# Nanobody substitutions against a LysM domain-containing protein

Target, a LysM domain-containing protein from Gammaproteobacteria: MQNSNTSQQKISHIVKSGDTLWDIARKYKISTKQLAKWNGMAPGDMLHPGKTLVVWQESGVTSGVTKKLTYTVRNGDSLSLIASKFNVKVSDIGKWNSLNTKRYLQPGQKLKLYVDVTRLNASS

Starting nanobody, numbered sequentially along its chain: QVQLVESGGRLVQTGGSLRLSCAASGDTFSIASMGWFRQAPGKEREFVAAIRWGPGRTYYADSVAGRFTISRDNAKNTVALQMNSLKPEDTAIYYCAAHVRISGDRYRYYWGQGTQVTVSS

The two are predicted to dock like this:
Amino acid sequence: MQNSNTSQQKISHIVKSGDTLWDIARKYKISTKQLAKWNGMAPGDMLHPGKTLVVWQESGVTSGVTKKLTYTVRNGDSLSLIASKFNVKVSDIGKWNSLNTKRYLQPGQKLKLYVDVTRLNASS
Amino acid sequence: QVQLVESGGRLVQTGGSLRLSCAASGDTFSIASMGWFRQAPGKEREFVAAIRWGPGRTYYADSVAGRFTISRDNAKNTVALQMNSLKPEDTAIYYCAAHVRISGDRYRYYWGQGTQVTVSS
């Protein structure tokens, strides 16, 4: 019953040469045993470069019911305004959309947002 | 500390067979799996085959599945790679590897010096 109201994101991690399960588990802040279990492996198994590993990450950023939204940027929007509107962090929008230091949005630009629909009007 | 010594690499004709061997010594009780990687000139080292040390489960790269067989001899801490139906594309330096538990759930690779396999047309 541990999955009630818990939001999990499936991440596909492509193994690079030299990776160990331990290194990858640290990157995603999960245990090596858990990562191995999700992928039908033992912690001591050799990784194959190019293999795709499934990572399940419990959201520390969002909770409850997470819904993927596509938001179309309007005139006058900024990342701060959009983040406030959907009760998410600016850094998360950047992560989800591979945005870096560029702070100007183009009207009509589409952004992926992962929003907890149960907390849309919640403050911090 | 684990030391790995490969042997058996040589020149063979296309369609031929070859058996590589790798002996492990040192702290072998910490070995979780052993296997083989290979590296052709100008290419990155790629996985070939592995065997889990305890239960003996084996794993193969798609490019060698059905042609290569990895096996082990626990009494001698030795793994072998039987390579059948060899192709020129199998030409490479073959490296024995051990995936060794160093603490908790942290593991490290140890490598042999490599043994050259050359498959002529």
């Amino acid at each position: 019953m541990q999955n009630s109201n818990t939001s999990q994101q499936k991440i596909s991690h492509i193994v690079k040469s030299g990776d160990t399960l331990w290194d990858i588990a640290r990157k995603y802040k999960i245990s090596t045993k858990q990562l191995a279990k999700w992928n039908g492996m033992a912690p001591g198994d050799m990784l194959h470069p190019g293999k795709t590993l499934v990572v399940w990450q419990e959201s520390g950023v969002t909770s409850g019911v997470t819904k993927k939204l596509t938001y179309t940027v309007r005139n006058g929007d900024s990342l701060s305004l959009i983040a406030s509107k959907f009760n998410v962090k600016v850094s998360d929008i950047g992560k989800w959309n591979s945005l870096n230091t560029k702070r100007y949005l183009q009207p009509g630009q589409k952004l992926k947002l992962y929003v907890d629909v149960t907390r849309l009007n919640a403050s911090s | 500390q684990v030391q790995l010594v490969e042997s058996g690499g040589r020149l063979v004709q296309t369609g031929g067979s070859l058996r590589l061997s790798c002996a492990a010594s040192g702290d072998t009780f910490s070995i979780a799996s052993m296997g083989w990687f290979r590296q052709a000139p100008g290419k990155e080292r790629e996985f070939v085959a592995a065997i889990r040390w305890g239960p003996g489960r084996t794993y193969y790269a798609d490019s060698v599945a059905g042609r290569f067989t990895i096996s082990r001899d626990n009494a001698k801490n030795t793994v072998a790679l039987q390579m059948n139906s060899l192709k020129p594309e199998d030409t490479a330096i073959y490296y024995c590897a051990a995936h060794v538990r160093i603490s908790g759930d942290r593991y490290r690779y140890y490598w042999g010096q490599g043994t050259q396999v050359t498959v002529s047309s």

All structures and binding effects here were predicted by computer, not measured.

## Round 1: Tyr107Lys

Lysine replaced Tyr107 in the binder's CDR3. The starting design had no reliable pose, so the tyrosine's partners were unknown. The variant scored below the start and could not be placed confidently either. Exchanging a ring for a flexible, charged chain may have removed useful packing surface.

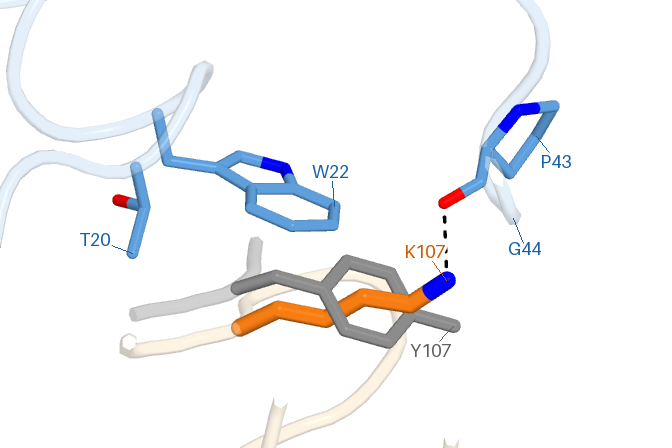
Tyr107Lys near target Thr20, Trp22, Pro43 and Gly44, with the old binder laid onto the new pose (old side chain gray, new orange, target residues blue). These views use one predicted model apiece and draw its polar contacts as dashes; a bond that most other predictions lack is treated as absent in the text.

## Round 2: Asp105Arg

This substitution reversed the charge at binder Asp105, another CDR3 residue with no established contacts. The calculation disfavored it. The pose remained uncertain, leaving it unclear whether the added bulk or the positive charge was responsible.

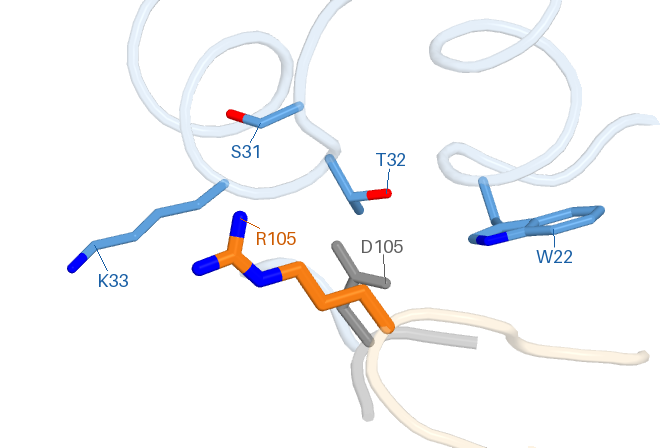
Asp105Arg with target Trp22, Ser31, Thr32 and Lys33.

## Round 3: Arg52Lys + Tyr107Phe

Two conservative substitutions came together, at binder Arg52 in CDR2 and at Tyr107, neither with known partners. The pair scored about level with the start and was not kept. No dependable pose emerged. Retaining the charge and the ring may have preserved what mattered, although opposing effects could also have cancelled.

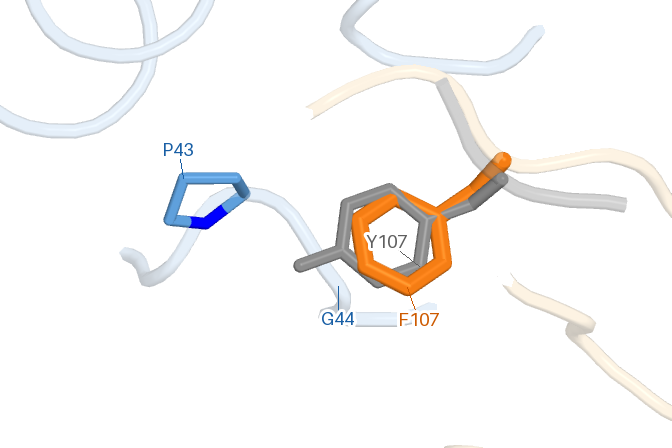
Tyr107Phe with target Pro43 and Gly44.

## Round 4: Tyr109Arg

Binder Tyr109, whose CDR3 contacts were likewise unresolved, became arginine. This design scored below the start. Its placement was still doubtful, so a preference for the aromatic side chain was only a tentative inference.

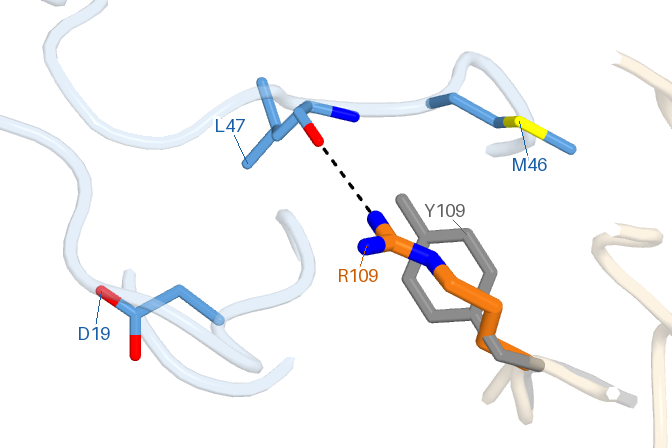
Tyr109Arg with target Asp19, Met46 and Leu47.

## Round 5: Asp105Val + Tyr109Thr

Short, branched side chains replaced binder Asp105 and Tyr109, both still without assigned partners. The combination was disfavored by the calculation. With no trustworthy pose and two simultaneous substitutions, the loss could not be traced to either position.

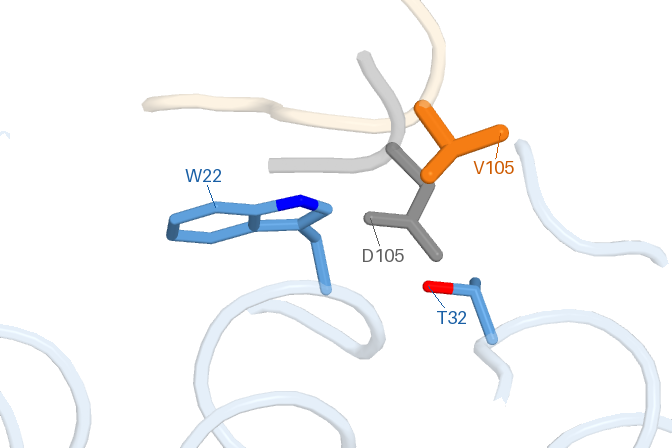
Asp105Val near target Trp22 and Thr32, with the old binder laid onto the new pose.

## Round 6: Arg52Phe

A rigid, neutral ring took the place of binder Arg52, whose contacts remained unknown. The result scored below the start, which stayed the best design so far. Again the binder could not be positioned reliably, so no contact explained the drop.

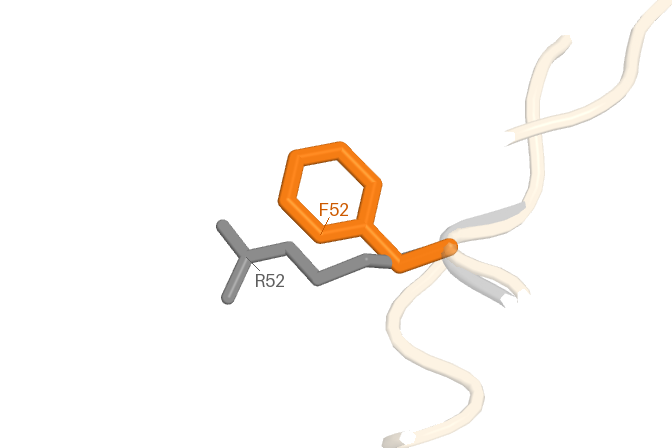
Arg52Phe, with the old binder laid onto the new pose and no target residue close enough to draw.

## Round 7: Tyr59Asp

In CDR2, binder Tyr59, also without known partners, became aspartate. The calculation favored this by a wide margin, and Asp59 was carried forward.

The model now gave a confident pose, in which Asp59 hydrogen-bonded to target His48. A short carboxylate is a good acceptor for a histidine ring's NH, and this pairing plausibly helped settle the binder in one orientation. Removing the bulky tyrosine may also have contributed.

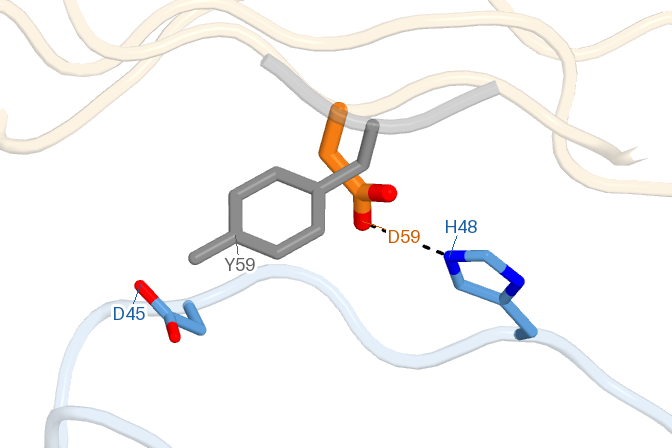
Tyr59Asp with target Asp45 and His48.

## Round 8: Ala32Pro

Proline replaced binder Ala32, a CDR1 residue that only grazed target Gly44. The variant roughly tied with the best design so far and was set aside. Pro32 made no consistent contact with the target, suggesting that the alanine's light touch had contributed little.

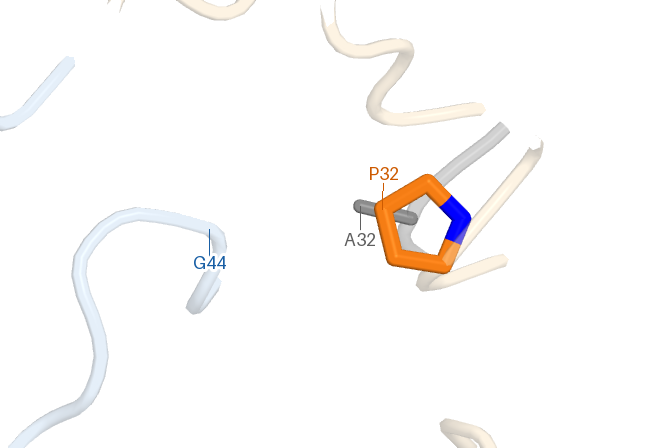
Ala32Pro with target Gly44.

## Round 9: Tyr107Trp

Binder Tyr107, which lay against target Pro43 and Gly44, was enlarged to tryptophan. This scored above the best design so far and was carried forward.

Trp107 kept those contacts and also reached target Trp22 and Thr32. Elsewhere, binder His99 gained packing on target Thr20, while binder Asp105 packed against target Ser31 and formed a backbone hydrogen bond to Thr32. The broader ring probably bridged the target's loop and nearby helical residues, helping to seat CDR3.

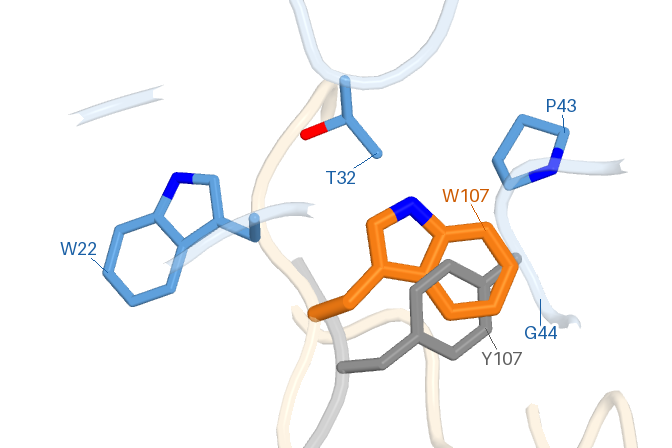
Tyr107Trp with target Trp22, Thr32, Pro43 and Gly44.

## Round 10: Arg106His + Tyr109Ile

Histidine replaced binder Arg106, which rested on target Trp22. Isoleucine replaced binder Tyr109, which packed against target Gly18, Thr20 and Met46 and hydrogen-bonded to the Leu47 backbone. The calculation disfavored the pair.

His106 still met Trp22, but Ile109 retained only Thr20, and binder Ala97 picked up a contact with target Met46. Isoleucine lacks tyrosine's reach and hydroxyl, which could explain the decline, though the two substitutions were not separated.

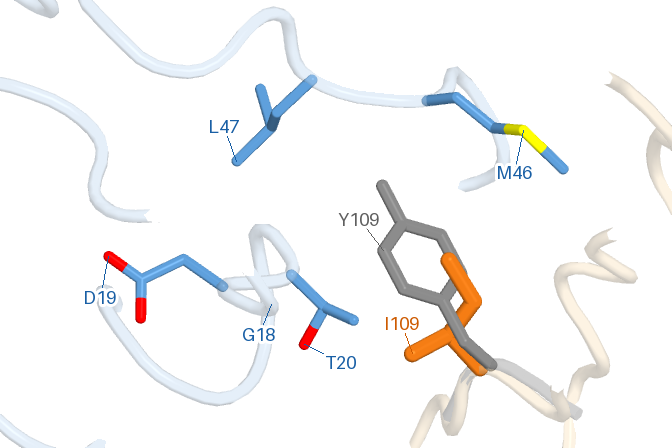
Tyr109Ile with target Gly18, Asp19, Thr20, Met46 and Leu47.

## Round 11: Tyr109Asp

Binder Tyr109 alone became aspartate, changing the side chain that spanned target Gly18, Thr20, Met46 and Leu47. The variant scored far below the best design so far.

The model could no longer place the binder with confidence. Aspartate probably left the tyrosine's packing surface uncovered, and its charge may have been unwelcome near target Asp19. Every design that replaced this tyrosine had fared worse.

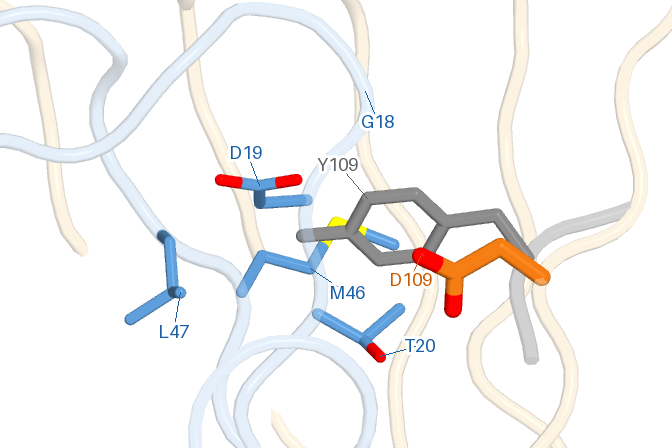
Tyr109Asp near target Gly18, Asp19, Thr20, Met46 and Leu47, with the variant laid onto the earlier design's pose.

## Round 12: His99Asn

Asparagine replaced binder His99 in CDR3. The histidine had packed against target Thr20, Gly44 and Met46 and hydrogen-bonded to the backbone of Gly44 and Asp45. The calculation showed no clear preference, so His99 stayed.

Asn99 preserved the hydrogen bonds and the packing on Gly44 and Met46, but lost Thr20. Meanwhile, binder Tyr109 gained packing and a backbone hydrogen bond with target Asp19. An amide can mimic histidine's hydrogen bonding, and the gains and losses may have balanced.

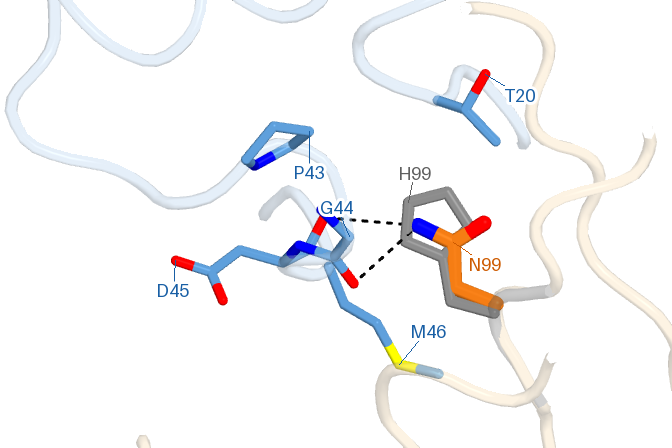
His99Asn with target Thr20, Pro43, Gly44, Asp45 and Met46.

## Round 13: His99Asn + Trp107Tyr

Binder His99, lying along target Thr20 and Gly44 to Met46, again became asparagine. At the same time binder Trp107, which touched target Trp22, Thr32, Pro43 and Gly44, reverted to tyrosine. Together they scored above the best design so far, and both were carried forward.

Asn99 hydrogen-bonded to the Gly44 backbone and packed on Met46, while Tyr107 covered Thr32, Pro43 and Gly44. Binder Ala32 now packed on target Gly44, and binder Tyr109 again engaged target Asp19.

Neither substitution explained the gain alone: Asn99 had been neutral alongside Trp107, and tyrosine had trailed tryptophan alongside His99. The positions therefore seemed coupled, perhaps because the smaller pair fitted together better around the target loop.

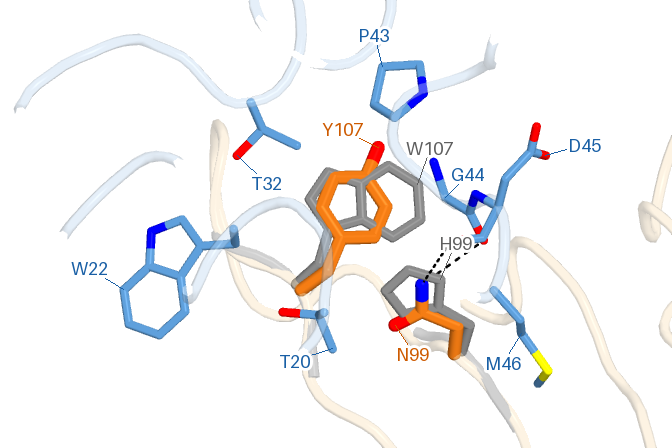
His99Asn + Trp107Tyr with target Thr20, Trp22, Thr32 and Pro43 to Met46.

## Round 14: Gly35Lys + Tyr107His

Lysine replaced binder Gly35 in CDR1, which brushed target Met46. Histidine replaced binder Tyr107, which covered target Thr32, Pro43 and Gly44. The calculation strongly disfavored this design.

No reliable pose remained. A long, charged side chain may have crowded Met46, and the smaller, more polar ring may have packed poorly. Either or both could have been responsible.

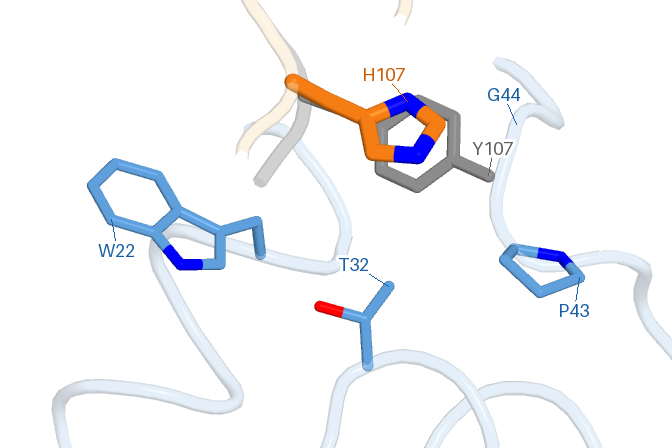
Tyr107His near target Trp22, Thr32, Pro43 and Gly44, with the variant laid onto the earlier design's pose.

## Round 15: Tyr107Arg

Arginine was tried in place of binder Tyr107, the ring against target Thr32, Pro43 and Gly44. It scored below the best design so far.

Arg107 instead packed on target Thr20 and Trp22 and made a backbone hydrogen bond to Thr20. Binder Phe47 lost its packing on target Met46, and binder Asp105 lost its hydrogen bond to the target's Lys33 backbone. The new contacts apparently could not compensate for leaving the ring's site and loosening other parts of the interface.

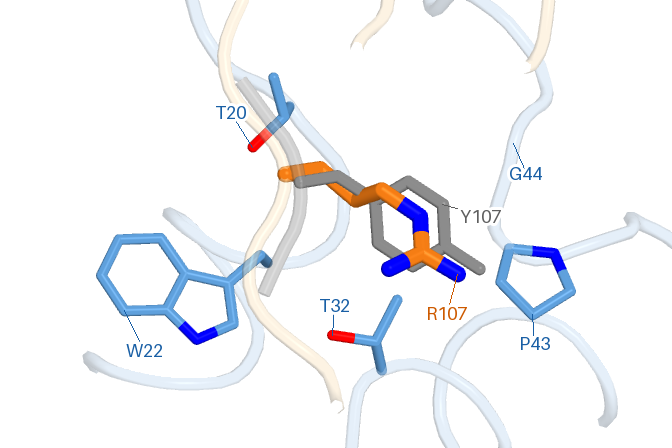
Tyr107Arg with target Thr20, Trp22, Thr32, Pro43 and Gly44.

## Round 16: Arg52Leu

Binder Arg52, which formed a salt bridge with target Asp45, became leucine. The design scored about the same as the best design so far and was not adopted.

Leu52 packed against target Ala42, Gly44 and Asp45, while binder Arg57 took over the salt bridge. That replacement and the new packing probably offset the loss. Phenylalanine's earlier decline here might have reflected its rigid bulk, but it occurred in a different background with an uncertain pose.

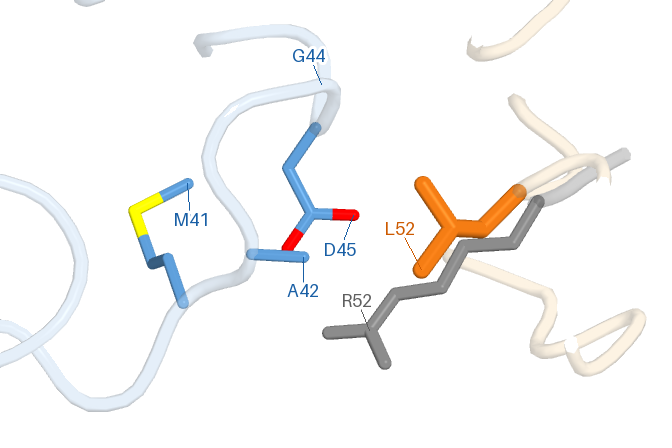
Arg52Leu with target Met41, Ala42, Gly44 and Asp45.

## Round 17: Tyr107Ala

Binder Tyr107 was trimmed to alanine, removing the ring that met target Thr32, Pro43 and Gly44. This scored far below the best design so far.

Ala107 made only a backbone hydrogen bond to target Thr20. Binder Phe47 came away from target Met46, and binder Asp105 lost its packing on Ser31 and its backbone hydrogen bond to Thr32. The ring thus seemed to support contacts well beyond its own. Arginine may have cost less because its long chain still offered some packing.

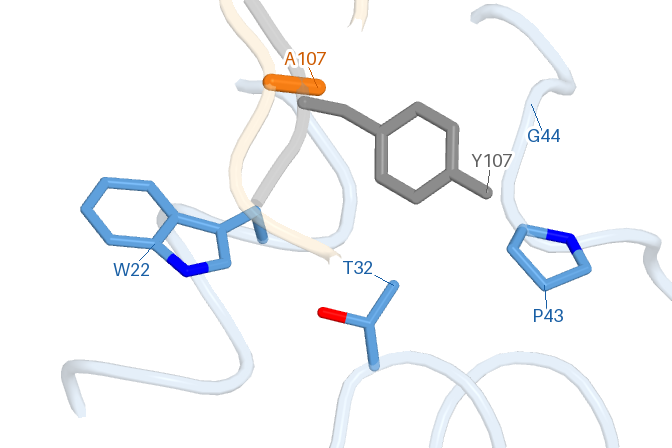
Tyr107Ala with target Trp22, Thr32, Pro43 and Gly44.

## Round 18: Ser103Gly

Glycine replaced binder Ser103, a CDR3 residue with no persistent target contact. The calculation neither favored nor disfavored it, and serine was retained. Gly103 also stayed clear of the target, consistent with a position outside the interface. Binder Tyr107 gained a contact with target Trp22, without evident benefit.

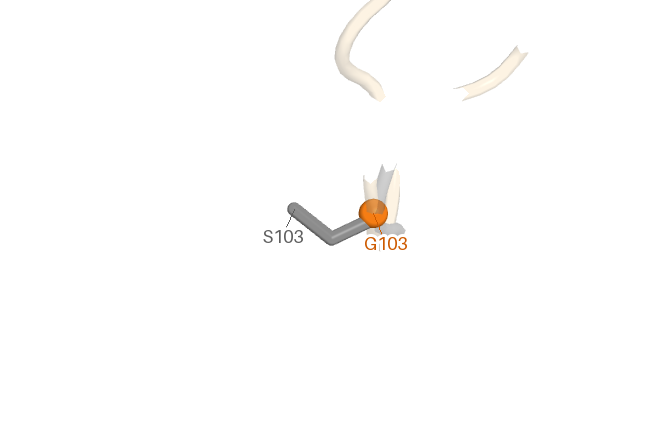
Ser103Gly, with no target residue close enough to draw.

## What the predictions favor against this target

The best design overall came from round 13 and differed from the start by Tyr59Asp + His99Asn. It scored far above the start and had a confidently predicted interface.

Final sequence: QVQLVESGGRLVQTGGSLRLSCAASGDTFSIASMGWFRQAPGKEREFVAAIRWGPGRTDYADSVAGRFTISRDNAKNTVALQMNSLKPEDTAIYYCAANVRISGDRYRYYWGQGTQVTVSS

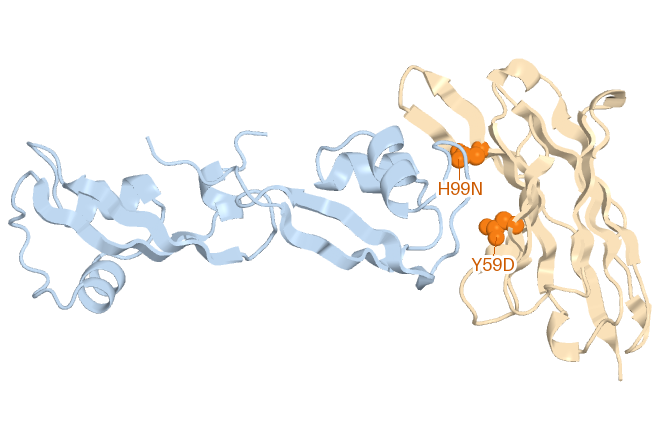
The final complex, with the target pale blue, the binder pale orange and side chains that differ from the start as orange spheres.

The modelled interface centered on the target's Pro43 to Pro49 loop. Binder Ser33 and Asn99 hydrogen-bonded to the Gly44 backbone, while binder Phe37, Phe47, Ala50 and Asn99 surrounded Met46. Binder Arg106 lay on target Trp22, and binder Asp105 engaged target Ser31 to Lys33.

For binding, the predictions favored aspartate at binder position 59, facing target His48, and tyrosine at 109, packing on target Gly18 to Thr20 and Met46 while hydrogen-bonding to the backbone. They favored a large aromatic ring at 107 over target Thr32, Pro43 and Gly44, matched to a backbone-binding residue at 99. Tyrosine with asparagine did best, whereas tryptophan was preferred with histidine. Binder positions 32 and 103 tolerated the substitutions tried, and 52 accepted leucine when another arginine could meet target Asp45.

The predictions argued against small or positively charged residues at 107, against replacing Tyr109, and against arginine at 105 or phenylalanine at 52 in the starting design. Bulk at 35, beside target Met46, was also suspect, though never tested alone.